Fitting a minibinder to a single-stranded DNA-binding protein

How do helices grip a patch of β-strands where greasy side chains lie among charged ones? Burying hydrocarbon is generally rewarding, but a polar group that loses its water needs a new partner. That is the problem our 78-residue minibinder faces on its target, a single-stranded DNA-binding protein from Bacteroidota.

Target sequence: MKNLLNSVRLIGNVGGNPEVREFEGGKKLAKLNLATNEKVTLGTGTVVENTQWHRLVAWGGVATLMERMVKKGCKLMIEGRLQHRSYLGADGSKREKSEVVVKNILLIEAKGKTVLFTETDSAEQNPVLD

Starting binder: EFIELAAAFRSNSSEFIRYMDYLINKLEKNEDDDDLKNIFDIMKLLKELLKDAGDDERRILIKAFNFILRFVEDKIPF

A model of the two together, with the target as the first chain:
């Protein structure tokens, strides 16, 4: 375990097709939202489902995999790091968002017949690579 | 080229494959969750791909399997 100080693991379903941008130098960025569901048992014994949405960002080879193979409804298993960013909204207000910068991704296509795995090998998004 | 998983066929550690079988059997007994069933099916698919993986693909598939284990370690007793 090389990055114990900041590690996030999620399993969930993709909510929409990835948003992909290319930057100068050929650097590729992909973003998508991942829904996680968990069953929570209330004090009454009733089981309810809790859905949370997570913003995923990926660079390089992981971004390429997302662009080419990820569709709404795919299941992903990901490991990455949590990143909090501040920015200015169009109205000038200070805003924050939380994202998971994906280091490892395992993709299961909607029919469950194909499994794809990729990890980040470059330093452009994670300079603390082993 | 993207379809590296289909090219994966090889020499290997039979010990690692036995460990995969053991864990798959444990997951099968304890699954009552759709996500665990999906993980079980993925592990079986990885094992099948690993049988014929070349050296590079085998290394990637083993990493993928170890990656999956981090998600279920509290569901599978050692």
């Amino acid at each position: 375990m090389k990055n114990l100080l900041n590690s996030v693991r999620l399993i969930g379903n993709v909510g929409g097709n990835p948003e992909v941008r290319e930057f100068e130098g050929g650097k590729k960025l992909a973003k998508l939202n991942l829904a996680t569901n968990e069953k929570v048992t209330l004090g009454t014994g009733t089981v309810v489902e809790n859905t949370q949405w997570h913003r995923l960002v990926a660079w390089g080879g992981v971004a390429t995999l997302m662009e080419r193979m990820v569709k709404k409804g795919c299941k992903l298993m990901i490991e990455g790091r949590l990143q909090h960013r501040s920015y200015l909204g169009a109205d000038g207000s200070k805003r924050e968002k939380s994202e998971v910068v994906v280091k490892n991704i395992l993709l299961i296509e909607a029919k469950g017949k194909t499994v794809l795995f990729t990890e980040t090998d470059s330093a452009e998004q994670n300079p603390v690579l082993d | 080229e993207f379809i590296e998983l289909a090219a994966a066929f090889r020499s290997n550690s039979s010990e690692f494959i036995r460990y995969m079988d053991y864990l798959i059997n444990k997951l099968e007994k304890n699954e009552d969750d759709d996500d665990l069933k999906n993980i079980f099916d993925i592990m079986k698919l990885l094992k099948e791909l690993l049988k014929d993986a070349g050296d590079d693909e085998r290394r990637i598939l083993i990493k993928a399997f170890n990656f999956i284990l981090r998600f279920v370690e509290d569901k599978i007793p050692f």

Every structure and verdict here is a computational prediction, with no laboratory measurement behind it.

At the start, binder helix 3 lays Ile39, Ile42, Leu45 and Leu46 across target Ile11, Met77, Ile108 and Val115. Helix 4 adds nonpolar contacts through Ala64, Phe67, Ile68 and Phe71, and salt bridges through Lys63 and Arg70. All swaps are in the binder, and each design is compared with the parent sequence, meaning the best so far.

Problem. Is Arg70→Met with Phe71→Tyr favourable or unfavourable for binding?

Solution. Unfavourable, by prediction. In the parent, Arg70 forms a salt bridge with target Glu79 and a hydrogen bond to target Arg9, while Phe71 rests against target Arg9, Ile11 and Met77. The variant has no reliable placement. Losing the charge or burying a hydroxyl could each be responsible.

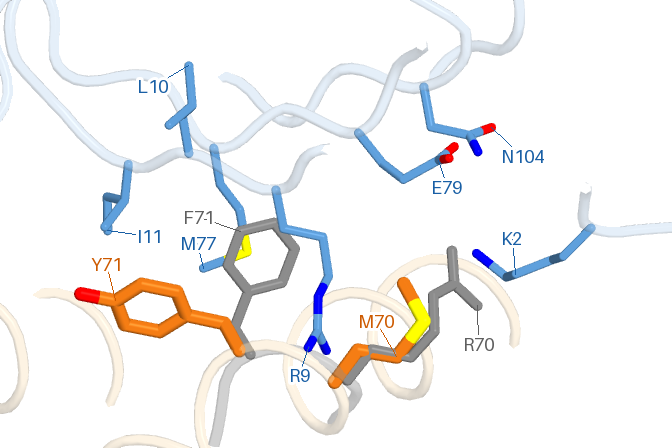
Arg70→Met and Phe71→Tyr, with old side chains gray and new ones orange, beside target Arg9, Ile11, Met77 and Glu79 in blue. In every panel, a dashed line is a polar contact in that particular model; the discussion ignores those that don't recur across predictions.

Problem. Is the Ile68→Tyr variant worse at binding than the parent sequence?

Solution. Yes, it is predicted to be worse. Ile68 nestles against target Met77 and Leu106. Tyrosine's contacts are uncertain, but its long, polar-tipped ring may not fit that space.

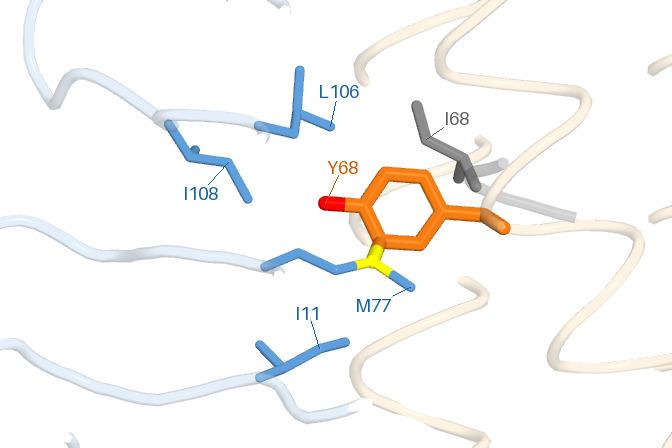
Ile68→Tyr near target Met77, Leu106 and Ile108.

Problem. Would Asn38→Asp, Phe67→Tyr and Phe71→His hurt the binder's grip?

Solution. Yes, predicted binding weakens. Asn38 only grazes target Lys75, but Phe67 lies against target Met77, Ile78, Glu79, Asn104, Leu106 and Phe117. More polar rings may suit this surface poorly, though there is no dependable new structure to confirm it.

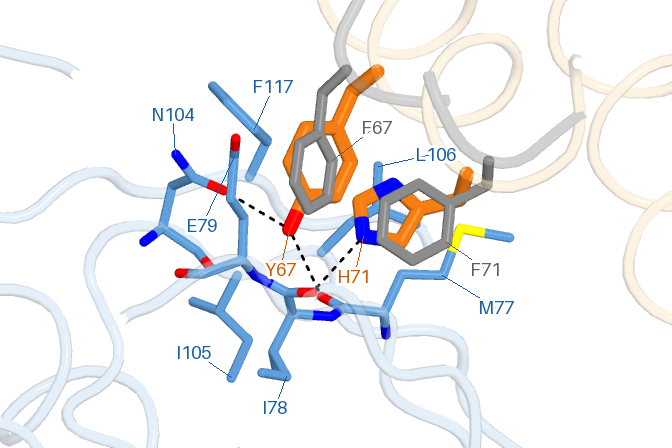
Phe67→Tyr and Phe71→His with target Met77, Glu79, Leu106 and Phe117.

Problem. Would you expect Leu5→Phe, Arg70→Met and Phe71→Pro to destabilise the complex?

Solution. Yes, the modelled complex is likely destabilised, and its geometry is unclear. Leu5, in helix 1, has no lasting target contact. The likelier culprits are in helix 4, which loses the charge facing target Glu79 and trades an aromatic ring for helix-disrupting proline.

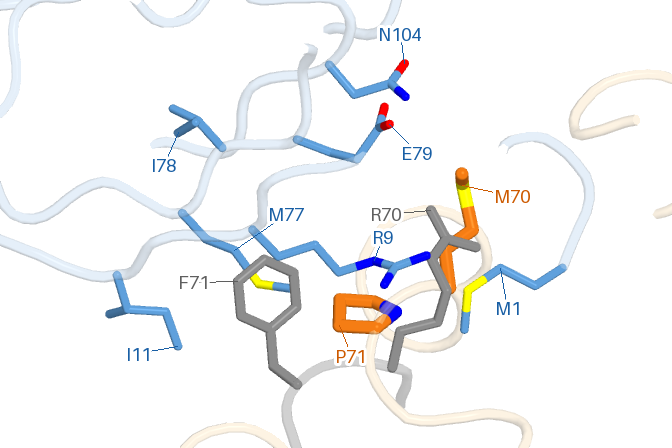
Arg70→Met and Phe71→Pro beside target Arg9, Ile11, Met77 and Glu79.

Problem. Do Ile39→Pro, Ile42→Leu and Phe67→Arg strengthen the binder's hold?

Solution. No, computed binding gets weaker, with no convincing arrangement. Proline may distort helix 3 where Ile39 meets target Ile11. Leucine reshapes the side chain facing target Met77 and Ile108, and arginine brings a charge into Phe67's largely greasy seat. We cannot separate these effects.

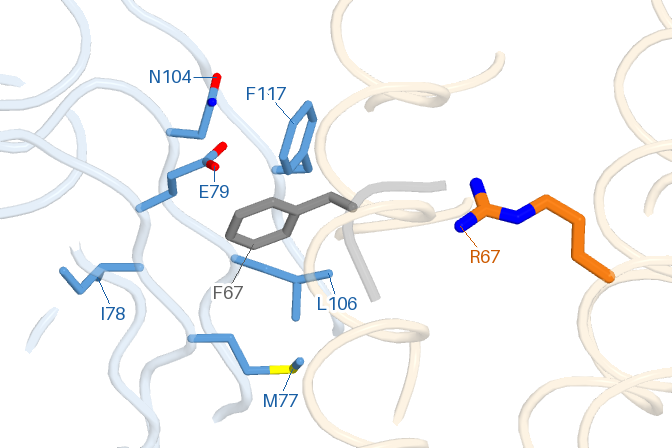
Phe67→Arg, laid onto the parent's pose, among target Met77, Glu79, Leu106 and Phe117.

Problem. Do Leu5→Glu, Asp35→Asn and Ala64→Phe compromise binding relative to the parent sequence?

Solution. Yes, the prediction says they do. Of the original residues, only Ala64 consistently touches the target, at Phe117. The new contacts are unresolved. A rigid ring may fit badly there, or glutamate at position 5 may unsettle the binder's own fold.

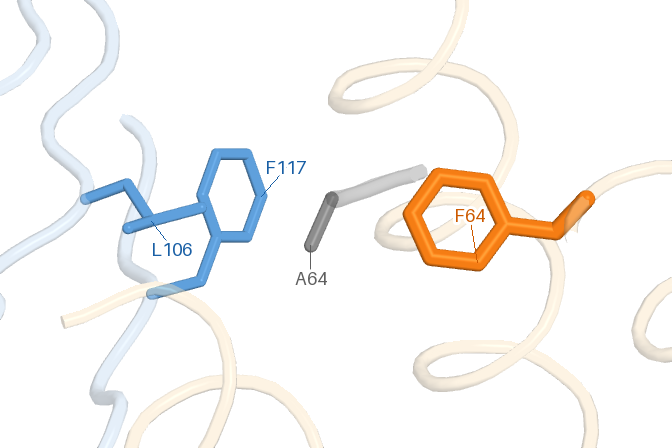
Ala64→Phe, overlaid on the parent's pose, beside target Leu106 and Phe117.

Problem. State whether Ile42→Val with Ile68→Thr is favourable or unfavourable for binding.

Solution. Favourable, as modelled, so this design becomes the parent sequence. Val42 keeps isoleucine's contacts with target Met77 and Ile108 and adds Leu106, while Thr68 keeps target Met77 and gives up Leu106. Both side chains shrink, which may let the two helices settle more comfortably against the strands.

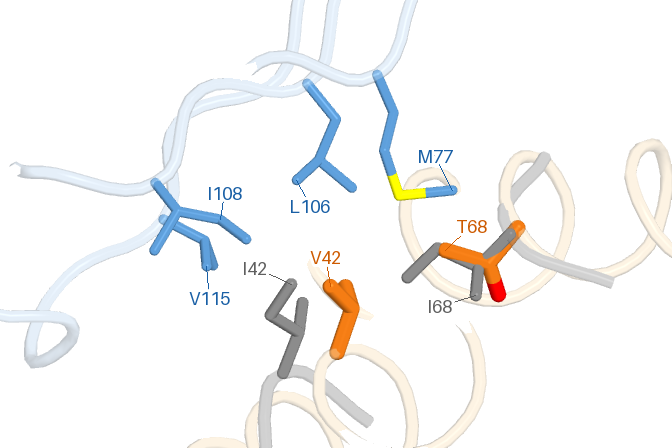
Ile42→Val and Ile68→Thr with target Met77, Leu106, Ile108 and Val115.

Problem. Is the design with Met43→Leu, Leu49→Lys and Ile60→Tyr worse at binding than its parent?

Solution. No, it is predicted to be better, and all three swaps carry forward. In helix 4, Ile60 only brushes target Phe117, whereas Tyr60 leans on it and hydrogen-bonds to its backbone, a plausible source of the gain. Position 43 stays off the interface, and Lys49 exchanges leucine's contact with target Val115 for a glancing one with Lys113.

The binder also shifts. Its Asp35 now meets target Ile11 and forms a salt bridge with Lys75, and its Ile39 moves from target Ile11 to Met77. Binder Val42 and Leu46 let go of target Met77 and Val115, respectively.

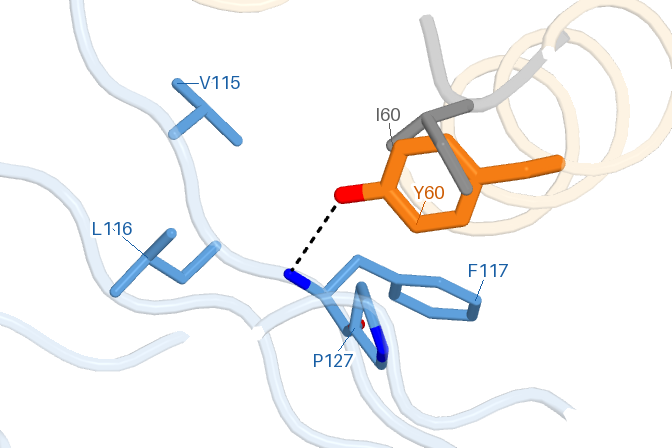
Ile60→Tyr beside target Val115, Leu116 and Phe117.

Problem. Would Val42→Ile, Phe67→Tyr and Phe71→Tyr hurt the binder's grip?

Solution. Yes, expected binding falls sharply, and the binder finds no clear position. Isoleucine restores bulk where Val42 meets target Leu106, Ile108 and Val115. Both rings beside target Met77 also gain hydroxyls, which may be costly to bury.

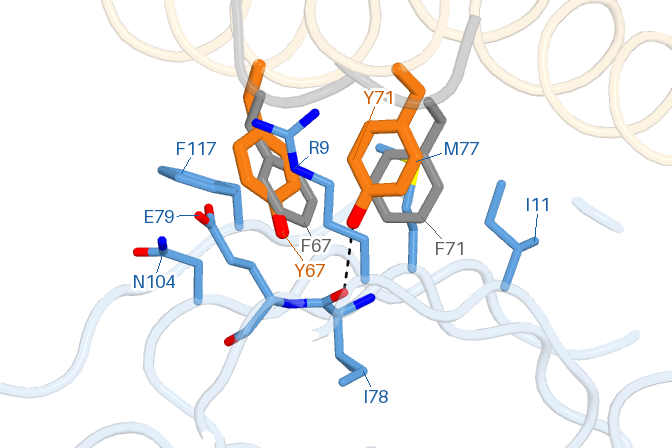
Phe67→Tyr and Phe71→Tyr with target Arg9, Met77, Glu79 and Phe117.

Problem. Would you expect Ile3→Lys, Leu45→Phe and Phe67→Asn to destabilise the complex?

Solution. Yes, the prediction is a large loss of stability, with no trustworthy structure. In the parent, Ile3 lies outside the interface and Leu45 touches target Thr114 and Val115. Suspicion falls mainly on position 67, since a small polar amide cannot cover the surface that a phenyl ring does.

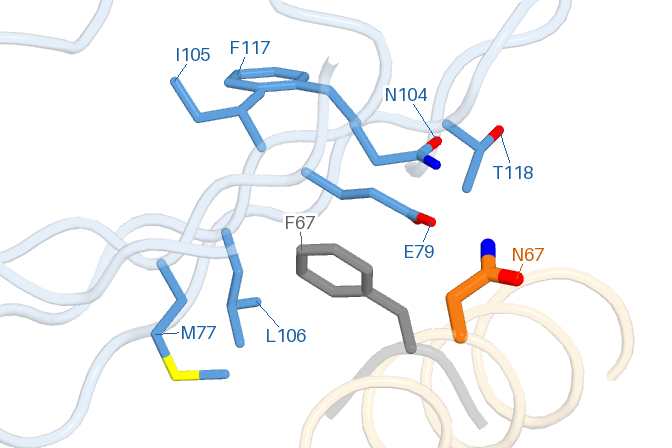
Phe67→Asn among target Met77, Asn104, Leu106 and Phe117.

Problem. Do Asn38→Thr, Ile39→Leu and Leu45→Tyr strengthen the binder's hold?

Solution. Yes, modelled binding strengthens, and these helix 3 swaps join the parent sequence. Tyr45 retains leucine's contacts with target Thr114 and Val115 and reaches Lys113. Leu39 stays on target Met77, while Thr38 only skims target Lys75 and Ile108, where asparagine rests firmly on Lys75. The broader ring may help, but credit belongs to the set.

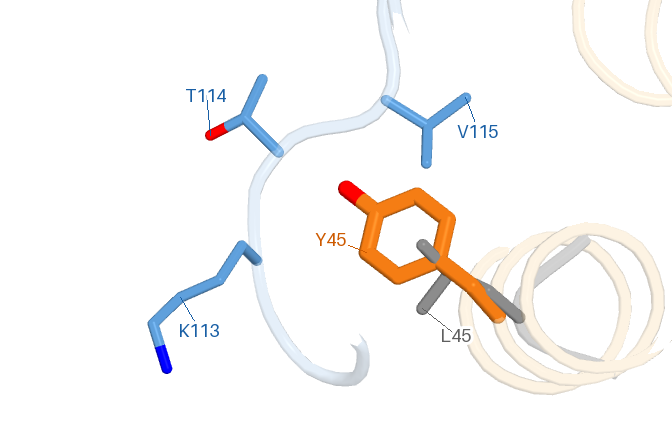
Leu45→Tyr alongside target Lys113, Thr114 and Val115.

Problem. Do Tyr45→Gln and Phe71→Trp compromise binding relative to the parent sequence?

Solution. Yes, severely, according to the prediction. Gln45 keeps only target Val115. Trp71 adds target Ile11 to phenylalanine's contacts, and binder Arg70 gains a hydrogen bond to target Arg9, but binder Asp35 and Thr68 lose target Ile11 and Met77, respectively. The larger ring may prise its neighbours away while glutamine covers less surface.

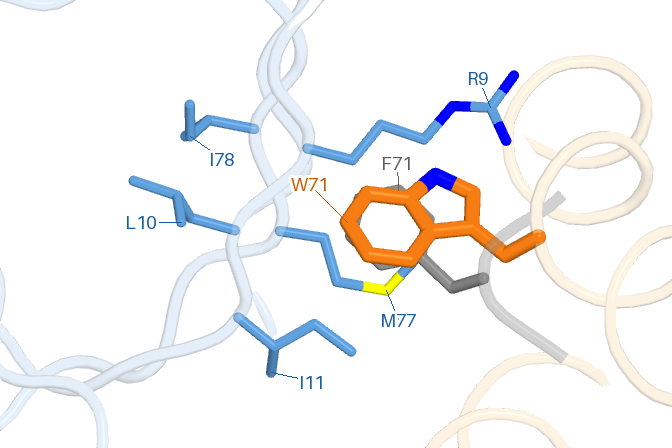
Phe71→Trp with target Arg9, Leu10, Ile11, Met77 and Ile78.

Problem. State whether Phe71→Tyr alone is favourable or unfavourable for binding.

Solution. Unfavourable, as computed. The ring still lies against target Arg9, Leu10 and Met77, adds Ile11, and hydrogen-bonds to the backbone of Leu10 and Ile78. These contacts do not explain the loss. Perhaps the new bonds fail to repay the cost of stripping water from the hydroxyl.

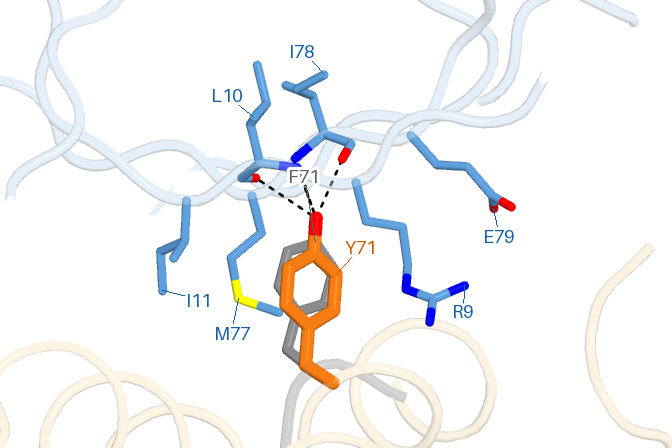
Phe71→Tyr near target Arg9, Leu10, Met77 and Ile78.

Problem. Is the design with Leu39→Phe, Phe67→Met and Arg70→Tyr worse at binding than its parent?

Solution. Yes, it is predicted to be far worse, and its contacts cannot be assigned. Phe39 adds bulk where leucine meets target Met77, Met67 replaces a flat ring with a flexible chain, and Tyr70 cannot form the salt bridge to target Glu79. Any of these could contribute.

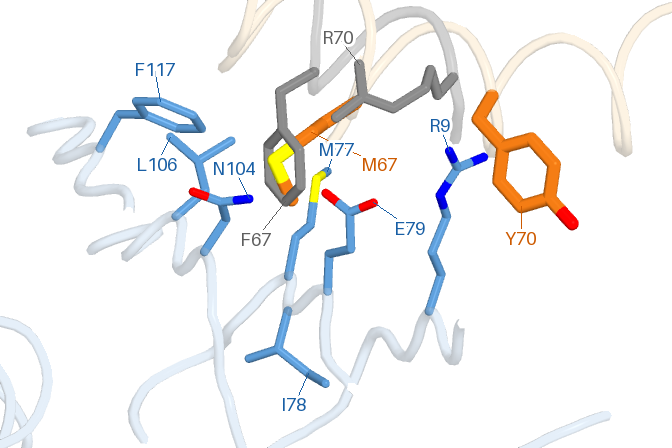
Phe67→Met and Arg70→Tyr with target Arg9, Met77, Glu79 and Phe117.

Problem. Would Ala64→Met hurt the binder's grip?

Solution. No, it improves the predicted grip, and the swap is kept. Alanine reaches only target Phe117, while methionine also touches Leu106 and Val115. Elsewhere, binder Thr38 settles against target Lys75, and binder Leu39 against target Ile11. A flexible nonpolar chain seems to fill spare room, perhaps in a way that the phenylalanine tried earlier cannot.

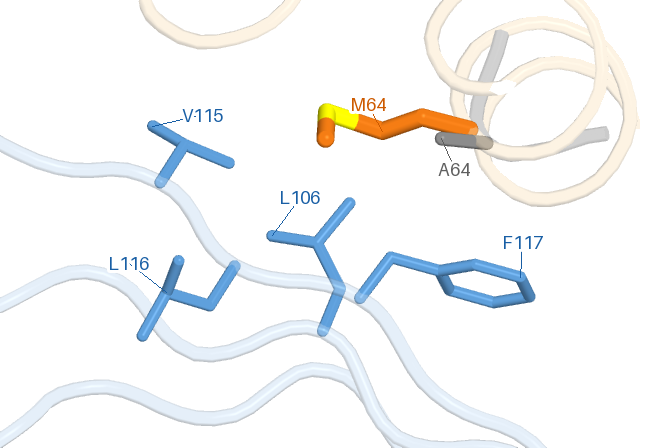
Ala64→Met beside target Leu106, Val115 and Phe117.

Problem. Would you expect Ile3→Arg, Lys26→Glu and Asp55→Pro to destabilise the complex?

Solution. No, computed stability stays about the same, and the parent sequence stands. These positions, in helices 1, 2 and 4, make no persistent target contact before or after, which probably explains the indifference.

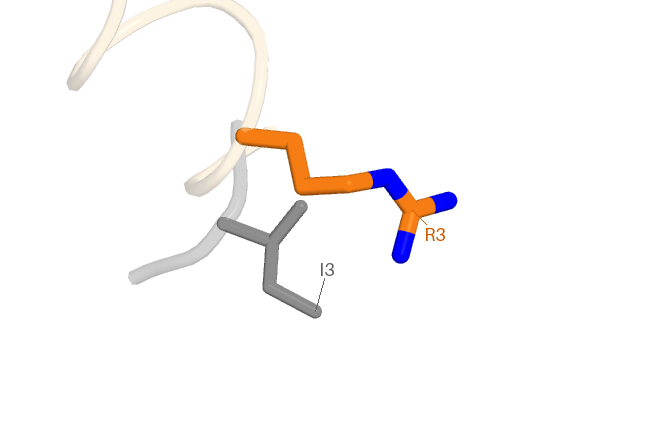
Ile3→Arg, with no target residue close enough to draw.

The best design overall is the one that introduces Ala64→Met. It also carries Asn38→Thr, Ile39→Leu, Ile42→Val, Met43→Leu, Leu45→Tyr, Leu49→Lys, Ile60→Tyr and Ile68→Thr. Its interface is modelled with confidence, and its predicted binding is far better than the starting binder's.

Final binder: EFIELAAAFRSNSSEFIRYMDYLINKLEKNEDDDDLKTLFDVLKYLKEKLKDAGDDERRYLIKMFNFTLRFVEDKIPF

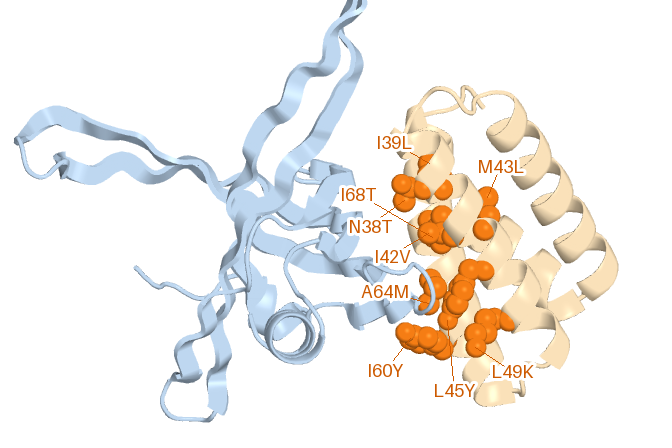
The final complex, with the target pale blue, the binder pale orange and side chains that differ from the start as orange spheres.

So what does this target want? The predictions favour phenylalanine at binder positions 67 and 71, covering the strands around target Met77. They favour flexible, nonpolar methionine at 64, against target Leu106, Val115 and Phe117. On the evidence of grouped swaps, they also favour compact valine at 42 and threonine at 68, threonine at 38, leucine at 39, and tyrosines at 45 and 60 facing target Val115 and Phe117. Around this core, binder Lys63, Arg70 and Asp74 pair with target Glu119, Glu79 and Arg9, respectively, though none of these salt bridges is tested alone.

The clearest thing to avoid is tyrosine at 71, despite its extra hydrogen bonds, along with tyrosine at 68. Every design that replaces Phe67, Arg70 or Phe71 is predicted to bind worse, although most carry other swaps too. The predictions thus favour keeping those residues and fitting the surrounding side chains to the room available.